Scientist: Which surface of the target, a bacterial KfrB domain-containing protein, does this antibody Fv cover?

The target sequence is: MKQRVLVMNGQRLLQNEQGGQWATSKVDKAGVIKPGIYDIYLAGDADKAKTYAGVIVHADGVSVYQQVGKTLIKHAASDFAKVPGTGIDTSVSYEDGQAHSSSASVKQGRKLSR

The starting Fv is: VH: EVQLVESGGGLVQPGRSLRLSCTASGFTFSKYYMSWVRQAPGKGLEWVAEIRDKDDNYHTEYAESVKGRFTISRDDSKSIVYLQMNSLRTEDTALYYCTRAGFGSGDVGEDDDDYKDVWGKGTTVTVSS VL: DIQMTQSPSSVSASVGDRVTITCRASQSIDELLNWYQQKPGKAPKLLIYAASTLQSGVPSRFSGSGSGTDFTLTISSLQPEDFASYFCQQALKYPSTFGGGTKVEME

Predicted starting complex, target first:
């Protein structure tokens, strides 16, 4: 079953595809995720030799999905001591296979996109 | 019952001011974005302004046609959204709807009514000499 | 601002007809397109969001399609209660502009 994240009106909508149609299964706040479609079912696995900076668009008990530029990166949730929050601009790096995350450290508080 | 009730419309001369109010009931007002949409007589819909909730620091956005003249605000303790309209022009003549445009913060609920848009009946503003 | 162009501006149709309304955005809006119905003297109501997702309680004769710049609302078999005006709205960027509307009226 394919999943995607739809962001509009400040809302993050988790959608599942059923019979060629998308249906919304969960709604919460978008945080700093820009409006758009995030096809998390197409996310590529993280290269643990890299550091990734971008917004967390979705996390479940298995995976953490991060938008890095135009690319969706999938991290294993089990690699984190604490899974980063959805809708937060996050930096993810790896040491000895363990993921370390931090919030974007540019300024205190969150900037509105646009 | 989820309701939005607008008030404060009327007939005014160009250059004057009005303040519209929209009283909300039947939902957790403080968790929703609120908007104003207007419709000139016999015309289409025009998005006017939006104000976000406290978690988004009450961020506001405006249509270019009203920016600098209109101010959207809210009072979460009273469940009221306002539209202060200054320097009114004849082209501001319209029926003004208050809307609940965005879903609430977090896991507001699984009820279909939490996802639905809500509109008032509107309040009429006529700007004429 | 993203301009939304609807066509036709009006259509005359009979009960049972298939009605198709189009909406074009001046730049790509992905699938972030809403459709509203407005009956005379009433407030609008949302029919479809995100191009193709039906709002709860909306009859299955309504459908939406499209991505990018070109979008379509279809009523597969027009019912008496469907004579109304229909508006698209983009939800990608502020201001969340509406299309000019399409009036569906009895032939």
């Amino acid at each position: 079953m394919k999943q995607r994240v739809l962001v509009m009106n400040g809302q993050r909508l988790l959608q599942n595809e059923q019979g060629g149609q998308w249906a919304t299964s969960k709604v919460d706040k978008a945080g700093v995720i820009k409006p758009g479609i995030y096809d998390i079912y197409l996310a590529g696995d993280a290269d643990k030799a890299k550091t990734y900076a971008g917004v967390i668009v979705h996390a479940d008990g298995v995976s953490v999905y991060q938008q890095v530029g135009k690319t969706l990166i999938k991290h294993a949730a089990s690699d984190f001591a604490k899974v980063p929050g959805t809708g937060i601009d996050t930096s993810v790096s790896y040491e000895d296979g363990q993921a370390h995350s931090s919030s974007a450290s540019v300024k205190q508080g969150r900037k509105l996109s646009r | 019952e989820v309701q939005l009730v607008e008030s404060g419309g009327g007939l005014v001369q160009p250059g004057r001011s009005l303040r519209l109010s929209c009283t909300a009931s039947g939902f957790t007002f403080s968790k929703y974005y609120m908007s104003w949409v207007r419709q000139a007589p016999g015309k289409g819909l025009e998005w006017v302004a939006e104000i976000r909730d406290k978690d988004d620091n009450y961020h506001t956005e405006y249509a270019e046609s009203v920016k600098g003249r209109f101010t959207i605000s809210r009072d979460d303790s009273k469940s009221i959204v306002y539209l202060q309209m200054n320097s009114l022009r004849t082209e501001d003549t319209a029926l003004y709807y208050c809307t609940r445009a965005g879903f609430g913060s977090g896991d507001v609920g699984e009820d279909d009514d939490d996802y639905k848009d809500v509109w008032g009946k509107g309040t009429t503003v006529t700007v004429s000499s | 601002d993203i301009q939304m162009t609807q066509s036709p501006s009006s259509v005359s149709a009979s009960v049972g007809d298939r009605v198709t309304i189009t909406c074009r955005a001046s730049q790509s809006i992905d699938e972030l397109l809403n459709w509203y119905q407005q009956k005379p003297g009433k407030a609008p109501k949302l029919l479809i969001y995100a191009a193709s997702t039906l709002q709860s309680g909306v009859p299955s004769r309504f459908s939406g399609s499209g991505s990018g710049t070109d979008f379509t609302l279809t009523i597969s078999s027009l019912q008496p209660e469907d004579f109304a005006s229909y508006f698209c709205q983009q939800a990608l960027k502020y201001p969340s502009t509406f299309g000019g509307g399409t009036k569906v009226e009895m032939e």

Colleague: It covers several strands and their neighbouring loops. Leu6, Met8, Leu13, Val27 and Ile37 offer hydrophobic surface, while Arg4 and Lys29 bring positive charge. Target residues take no prefix, H: and L: mark the binder's heavy and light chains, and numbering is sequential along each chain. Every structure and binding change here is computed, with none measured.

Scientist: What does H:Ser105→Asp, in CDR-H3, do?

Colleague: Predicted binding is about the same. Neither serine nor aspartate holds a lasting contact with the target, so the added charge apparently finds no partner. The starting design remains the incumbent, the best so far and the base for the next mutant.

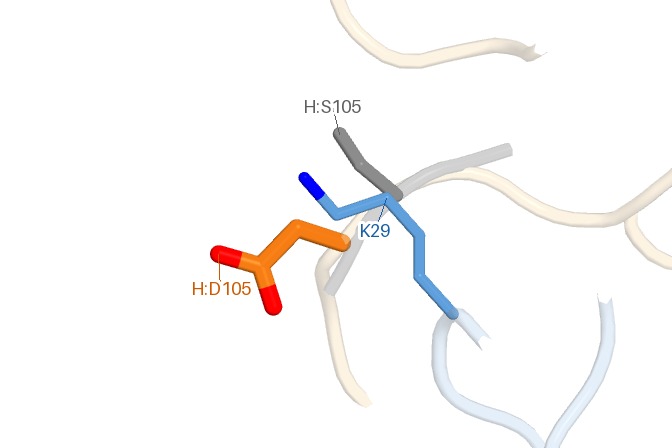
H:Ser105→Asp is shown with target Lys29, the old side chain in gray, the new one in orange and the target in blue. Dashes in these pictures mark polar contacts in a single prediction; only those that persist from model to model count as bonds in the text.

Scientist: And H:Tyr115→Asn, in the same loop?

Colleague: It leaves predicted binding essentially unchanged. The tyrosine rests against Val27, whereas the smaller asparagine only grazes Val27 and Gln11, and H:Phe103 loses its packing on Gln11. Those contacts seem to count for little in this design. The incumbent keeps its tyrosine.

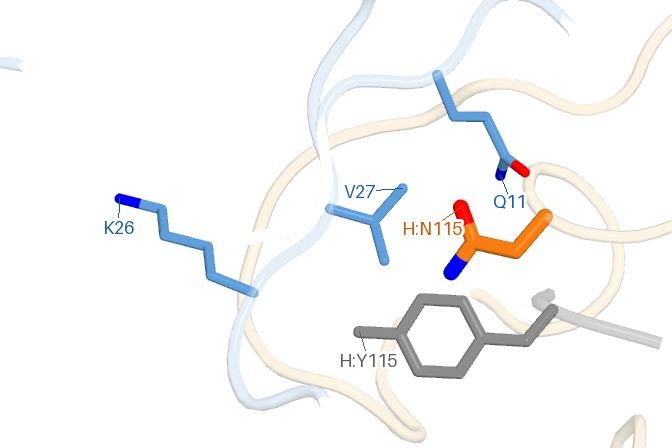
H:Tyr115→Asn is shown with target Gln11, Lys26 and Val27.

Scientist: What about H:Ser105→Arg together with L:Leu32→Gln, in CDR-L1?

Colleague: Predicted binding is far weaker, and the Fv sits differently. The leucine lies against Leu6, Met8, Pro35 and Gly36, but the glutamine meets Gln11 instead. The arginine, unlike the serine, reaches the target, packing on Ile37 and forming a salt bridge with Asp39, though close to the like charge of Arg4. Lost hydrophobic packing and repulsion could both contribute, and this pair cannot separate them.

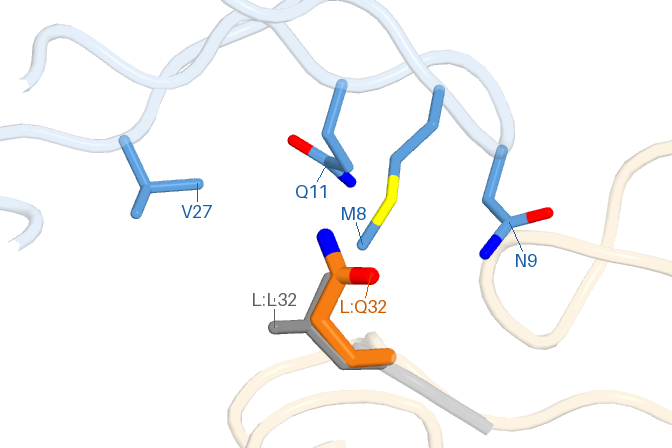
L:Leu32→Gln is shown with target Met8, Asn9, Gln11 and Val27, with the old binder laid onto the new pose.

Scientist: How does L:Ala50→Ile, in CDR-L2, fare?

Colleague: This mutant is predicted to bind much more weakly. Both side chains touch Leu6, but the pose shifts. L:Tyr49 loses its packing on Leu13 and its hydrogen bond to Thr24, and H:Tyr115 leaves Val27, although H:Phe103 gains Leu13. The branched isoleucine probably needs more room than the site offers.

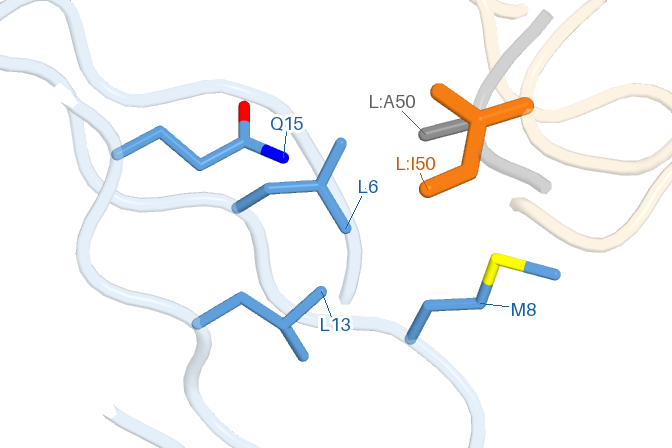
L:Ala50→Ile is shown with target Leu6, Met8, Leu13 and Gln15.

Scientist: What comes of H:Tyr33→Thr in CDR-H1 with H:Phe103→Tyr in CDR-H3?

Colleague: Predicted binding is stronger, and this mutant becomes the incumbent. H:Tyr33 packs against Gly10, while the threonine only brushes Asn9 and Gly10. In a shifted pose, the ring at H:103 moves from Gln11 and Val27 to Met8, Gln11 and Leu13. H:Ser105 gains a hydrogen bond to the Thr24 backbone, and L:Leu32 loses Met8. The smaller threonine may let the ring settle onto the hydrophobic strands, but neither mutation can take the credit alone.

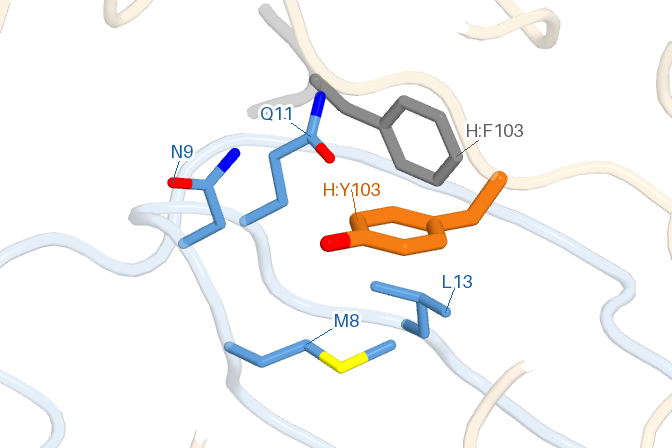
H:Phe103→Tyr is shown with target Met8, Asn9, Gln11 and Leu13, with the old binder laid onto the new pose.

Scientist: And L:Asn34→Trp, in CDR-L1?

Colleague: It weakens predicted binding greatly. The asparagine hardly reaches Met8 and the tryptophan packs against it, but the pose moves. The salt bridges from L:Glu31 to Arg4 and H:Asp55 to Lys29 disappear, as does the H:Ser105 hydrogen bond. New contacts, including a bridge from H:Asp56 to Lys29, do not compensate. The large indole seems to gain its packing by displacing the rest of the interface.

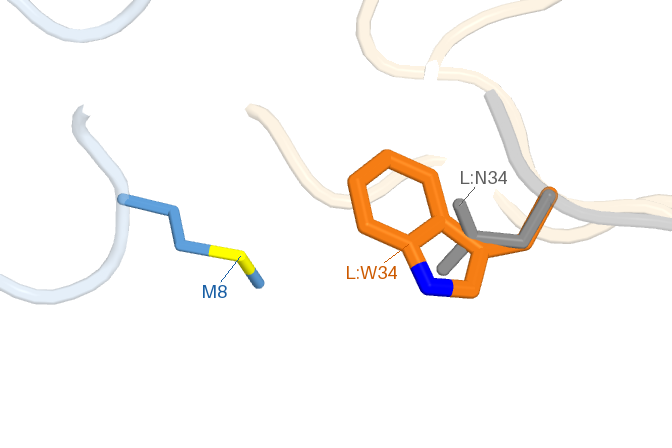
L:Asn34→Trp is shown with target Met8, with the old binder laid onto the new pose.

Scientist: What happens with H:Tyr103→Phe plus L:Leu32→Phe?

Colleague: Predicted binding is far weaker. In the incumbent, H:Tyr103 covers Met8, Gln11 and Leu13, and L:Leu32 fits against Leu6, Pro35, Gly36 and Ile37. The mutant cannot be placed reliably on the target, so there are no new contacts to explain the loss or assign it to either mutation.

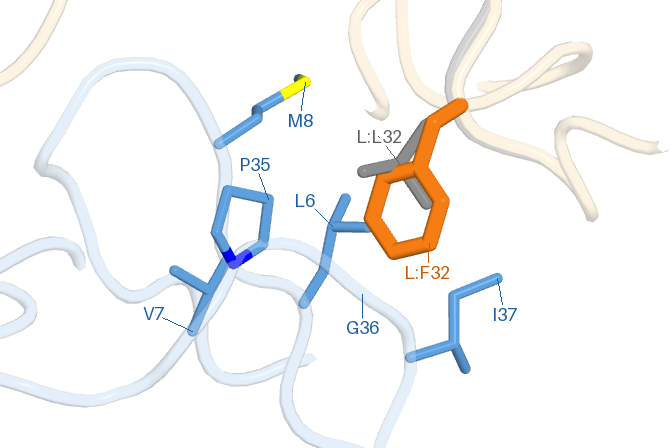
L:Leu32→Phe is shown with target Leu6, Met8, Pro35 and Ile37, with the mutant laid onto the earlier design's pose.

Scientist: How about L:Ala50→Leu?

Colleague: Much weaker binding is predicted. The alanine touches Leu6, but the mutant's pose is too uncertain to say what leucine touches. Since isoleucine also fares badly here, I infer that the space suits a methyl group better than a larger hydrophobic side chain.

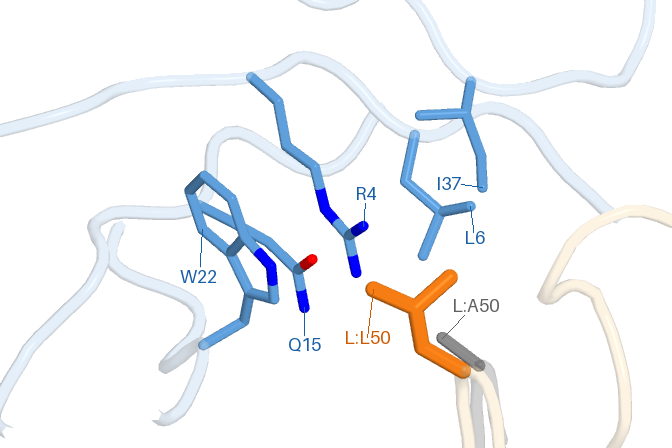
L:Ala50→Leu is shown with target Arg4, Leu6, Gln15, Trp22 and Ile37, with the mutant laid onto the earlier design's pose.

Scientist: What about H:Lys31→Asn, in CDR-H1, plus H:Tyr103→Phe?

Colleague: The pair strengthens predicted binding, and both mutations enter the incumbent. The lysine has no stable contact, whereas the asparagine lies against Lys29. The phenylalanine keeps the tyrosine's contacts with Met8, Gln11 and Leu13 and adds Asn9, although H:Asp53 loses its salt bridge to Lys29. Removing a positive charge near Lys29 may help, as may dropping the ring's hydroxyl, but their shares are unknown.

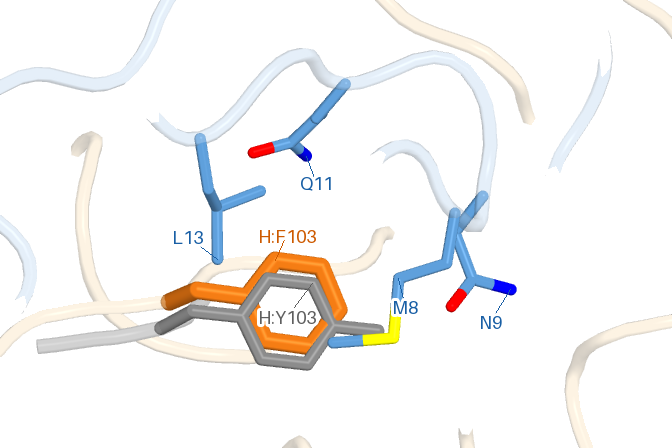
H:Tyr103→Phe is shown with target Met8, Asn9, Gln11 and Leu13.

Scientist: In CDR-H2, what do H:Arg52→Asn and H:Asp53→Gln do together?

Colleague: They make predicted binding far weaker. The arginine skims Gly10, Ala30 and Gly31, and the asparagine only Gly10. The aspartate lightly touches Lys29, as does the glutamine, which also brushes Gly10 and Gln11. H:Asn31 loses its packing on Lys29. Removing a negative charge near that lysine could matter, but such light contacts do not fully explain so large a loss.

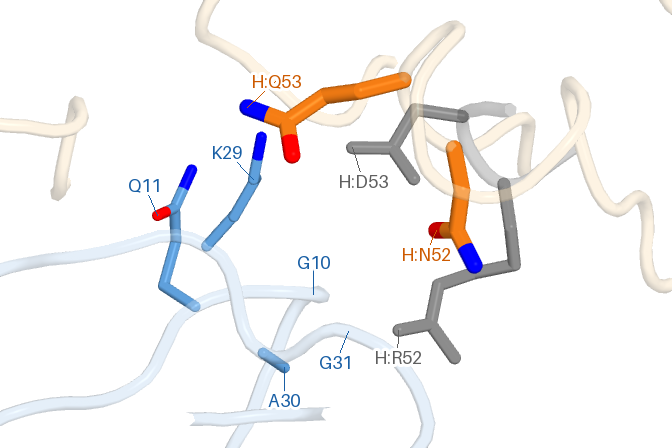
H:Arg52→Asn and H:Asp53→Gln are shown with target Gly10, Gln11, Lys29, Ala30 and Gly31.

Scientist: And L:Thr53→Asn, in CDR-L2?

Colleague: Binding is predicted to be stronger, making this the incumbent. The threonine only grazes Gln15, Trp22 and Thr24, while the asparagine forms a hydrogen bond with the Trp22 backbone. L:Leu32 also regains Met8. This gain belongs to one mutation, plausibly because the amide reaches farther than threonine's hydroxyl.

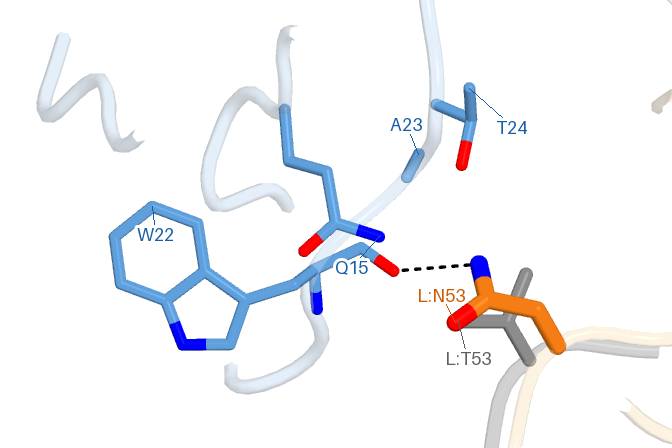
L:Thr53→Asn is shown with target Gln15, Trp22, Ala23 and Thr24.

Scientist: How does H:Asp55→Ser, in CDR-H2, do with L:Leu32→Phe?

Colleague: Predicted binding weakens sharply. The aspartate's salt bridge to Lys29 gives way to a faint serine contact, and the phenylalanine keeps Leu6, Met8, Gly36 and Ile37 but loses Pro35. H:Ala101 loses its backbone hydrogen bond to Gln11, H:Phe103 its packing on Gln11, and L:Asn34 its packing on Met8. H:Asp53 takes over the bridge and L:Asn53 bonds to Gln15, without making up the difference. Both mutants carrying L:Phe32 fare badly, which casts suspicion on the ring, though each has a second mutation.

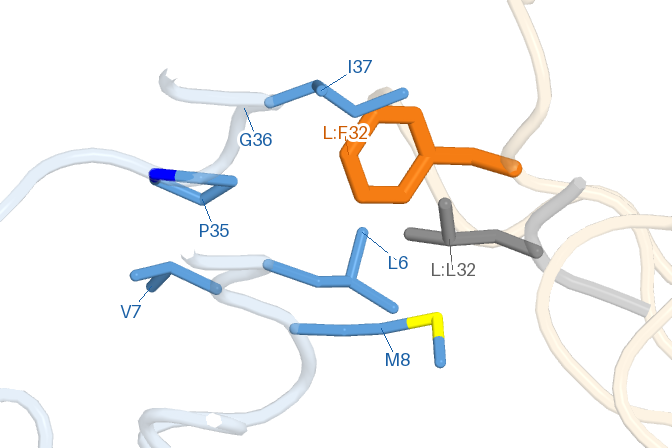
L:Leu32→Phe is shown with target Leu6, Met8, Pro35, Gly36 and Ile37.

Scientist: What does H:Arg52→Tyr do by itself?

Colleague: The prediction is for far weaker binding. In this incumbent the arginine forms a hydrogen bond with the Gly31 backbone, while the tyrosine finds no steady partner. The H:Ala101 bond to Gln11 and the L:Asn34 contact with Met8 go too, though H:Asp53 gains a bridge to Lys29 and L:Tyr49 gains Leu6. Arginine's long, flexible side chain probably reaches a backbone group that the rigid ring cannot.

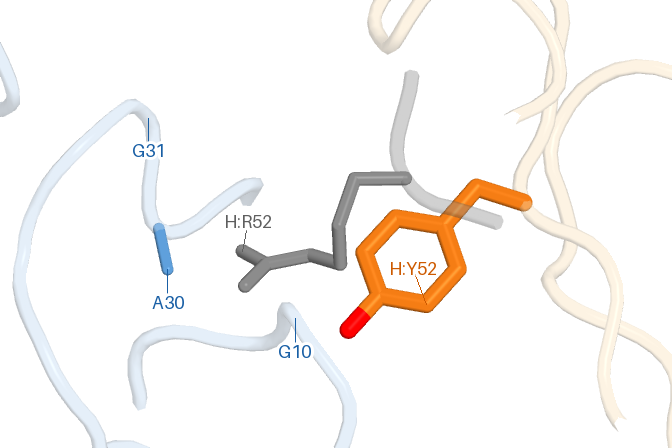
H:Arg52→Tyr is shown with target Gly10, Ala30 and Gly31.

Scientist: And H:Phe103→Tyr with the framework mutation L:Tyr49→Ile?

Colleague: Predicted binding is much weaker. The ring at H:103 keeps Gln11 and Leu13 but trades Met8 and Asn9 for Val27. At L:49, isoleucine keeps Met8 and gains Leu6, but loses Leu13 and the hydrogen bond to Thr24. CDR-H3 makes new backbone bonds with Ser25 and Val27, while H:Ala101 lets go of Asn9 and Gln11. Either the lost tyrosine contacts or the loop's changed grip could be responsible.

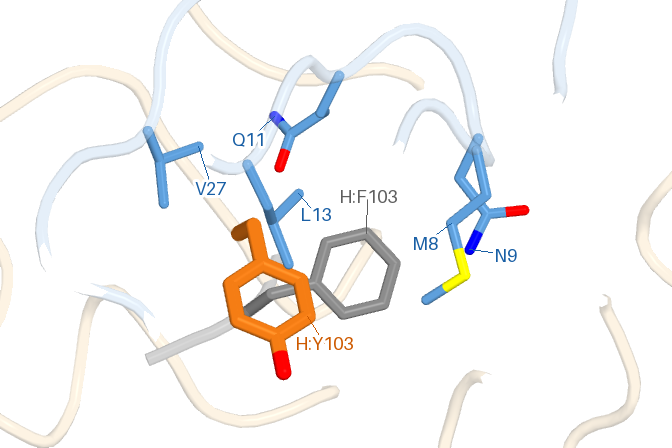
H:Phe103→Tyr is shown with target Met8, Asn9, Gln11, Leu13 and Val27.

Scientist: Which design is best overall?

Colleague: The incumbent carrying H:Lys31→Asn, H:Tyr33→Thr and L:Thr53→Asn, with H:103 back at its original phenylalanine. Its predicted binding is far stronger than the starting design's, and its interface is modelled with confidence.

Its sequence is: VH: EVQLVESGGGLVQPGRSLRLSCTASGFTFSNYTMSWVRQAPGKGLEWVAEIRDKDDNYHTEYAESVKGRFTISRDDSKSIVYLQMNSLRTEDTALYYCTRAGFGSGDVGEDDDDYKDVWGKGTTVTVSS VL: DIQMTQSPSSVSASVGDRVTITCRASQSIDELLNWYQQKPGKAPKLLIYAASNLQSGVPSRFSGSGSGTDFTLTISSLQPEDFASYFCQQALKYPSTFGGGTKVEME

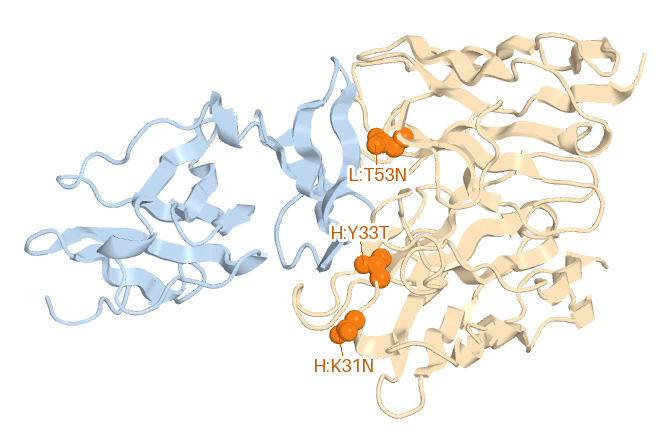
The whole final complex is shown with the target in pale blue, the binder in pale orange and the side chains that differ from the start as orange spheres.

Scientist: So what does this target want from a binder?

Colleague: The predictions favor closely fitted hydrophobic packing around Leu6, Met8 and Leu13. That comes from an aromatic ring at H:103, leucine at L:32, tyrosine at L:49 and a small alanine at L:50. Around it they favor polar partners, with L:Asn53 and H:Arg52 bonding to the backbone at Trp22 and Gly31. In the best design, acidic L:Glu31 meets Arg4, and acidic H:Asp55 joins neutral H:Asn31 at Lys29. The evidence for H:Asn31, the smaller H:Thr33, H:Phe103, H:Asp55, L:Leu32 and L:Tyr49 comes only from paired mutations, so those preferences are less certain.

The predictions tolerate aspartate at H:105 and asparagine at H:115 in the starting design, without gain. They argue against replacing H:Arg52, and against extra bulk at L:34 or L:50, where a larger side chain can touch the hydrophobic surface yet cost contacts elsewhere.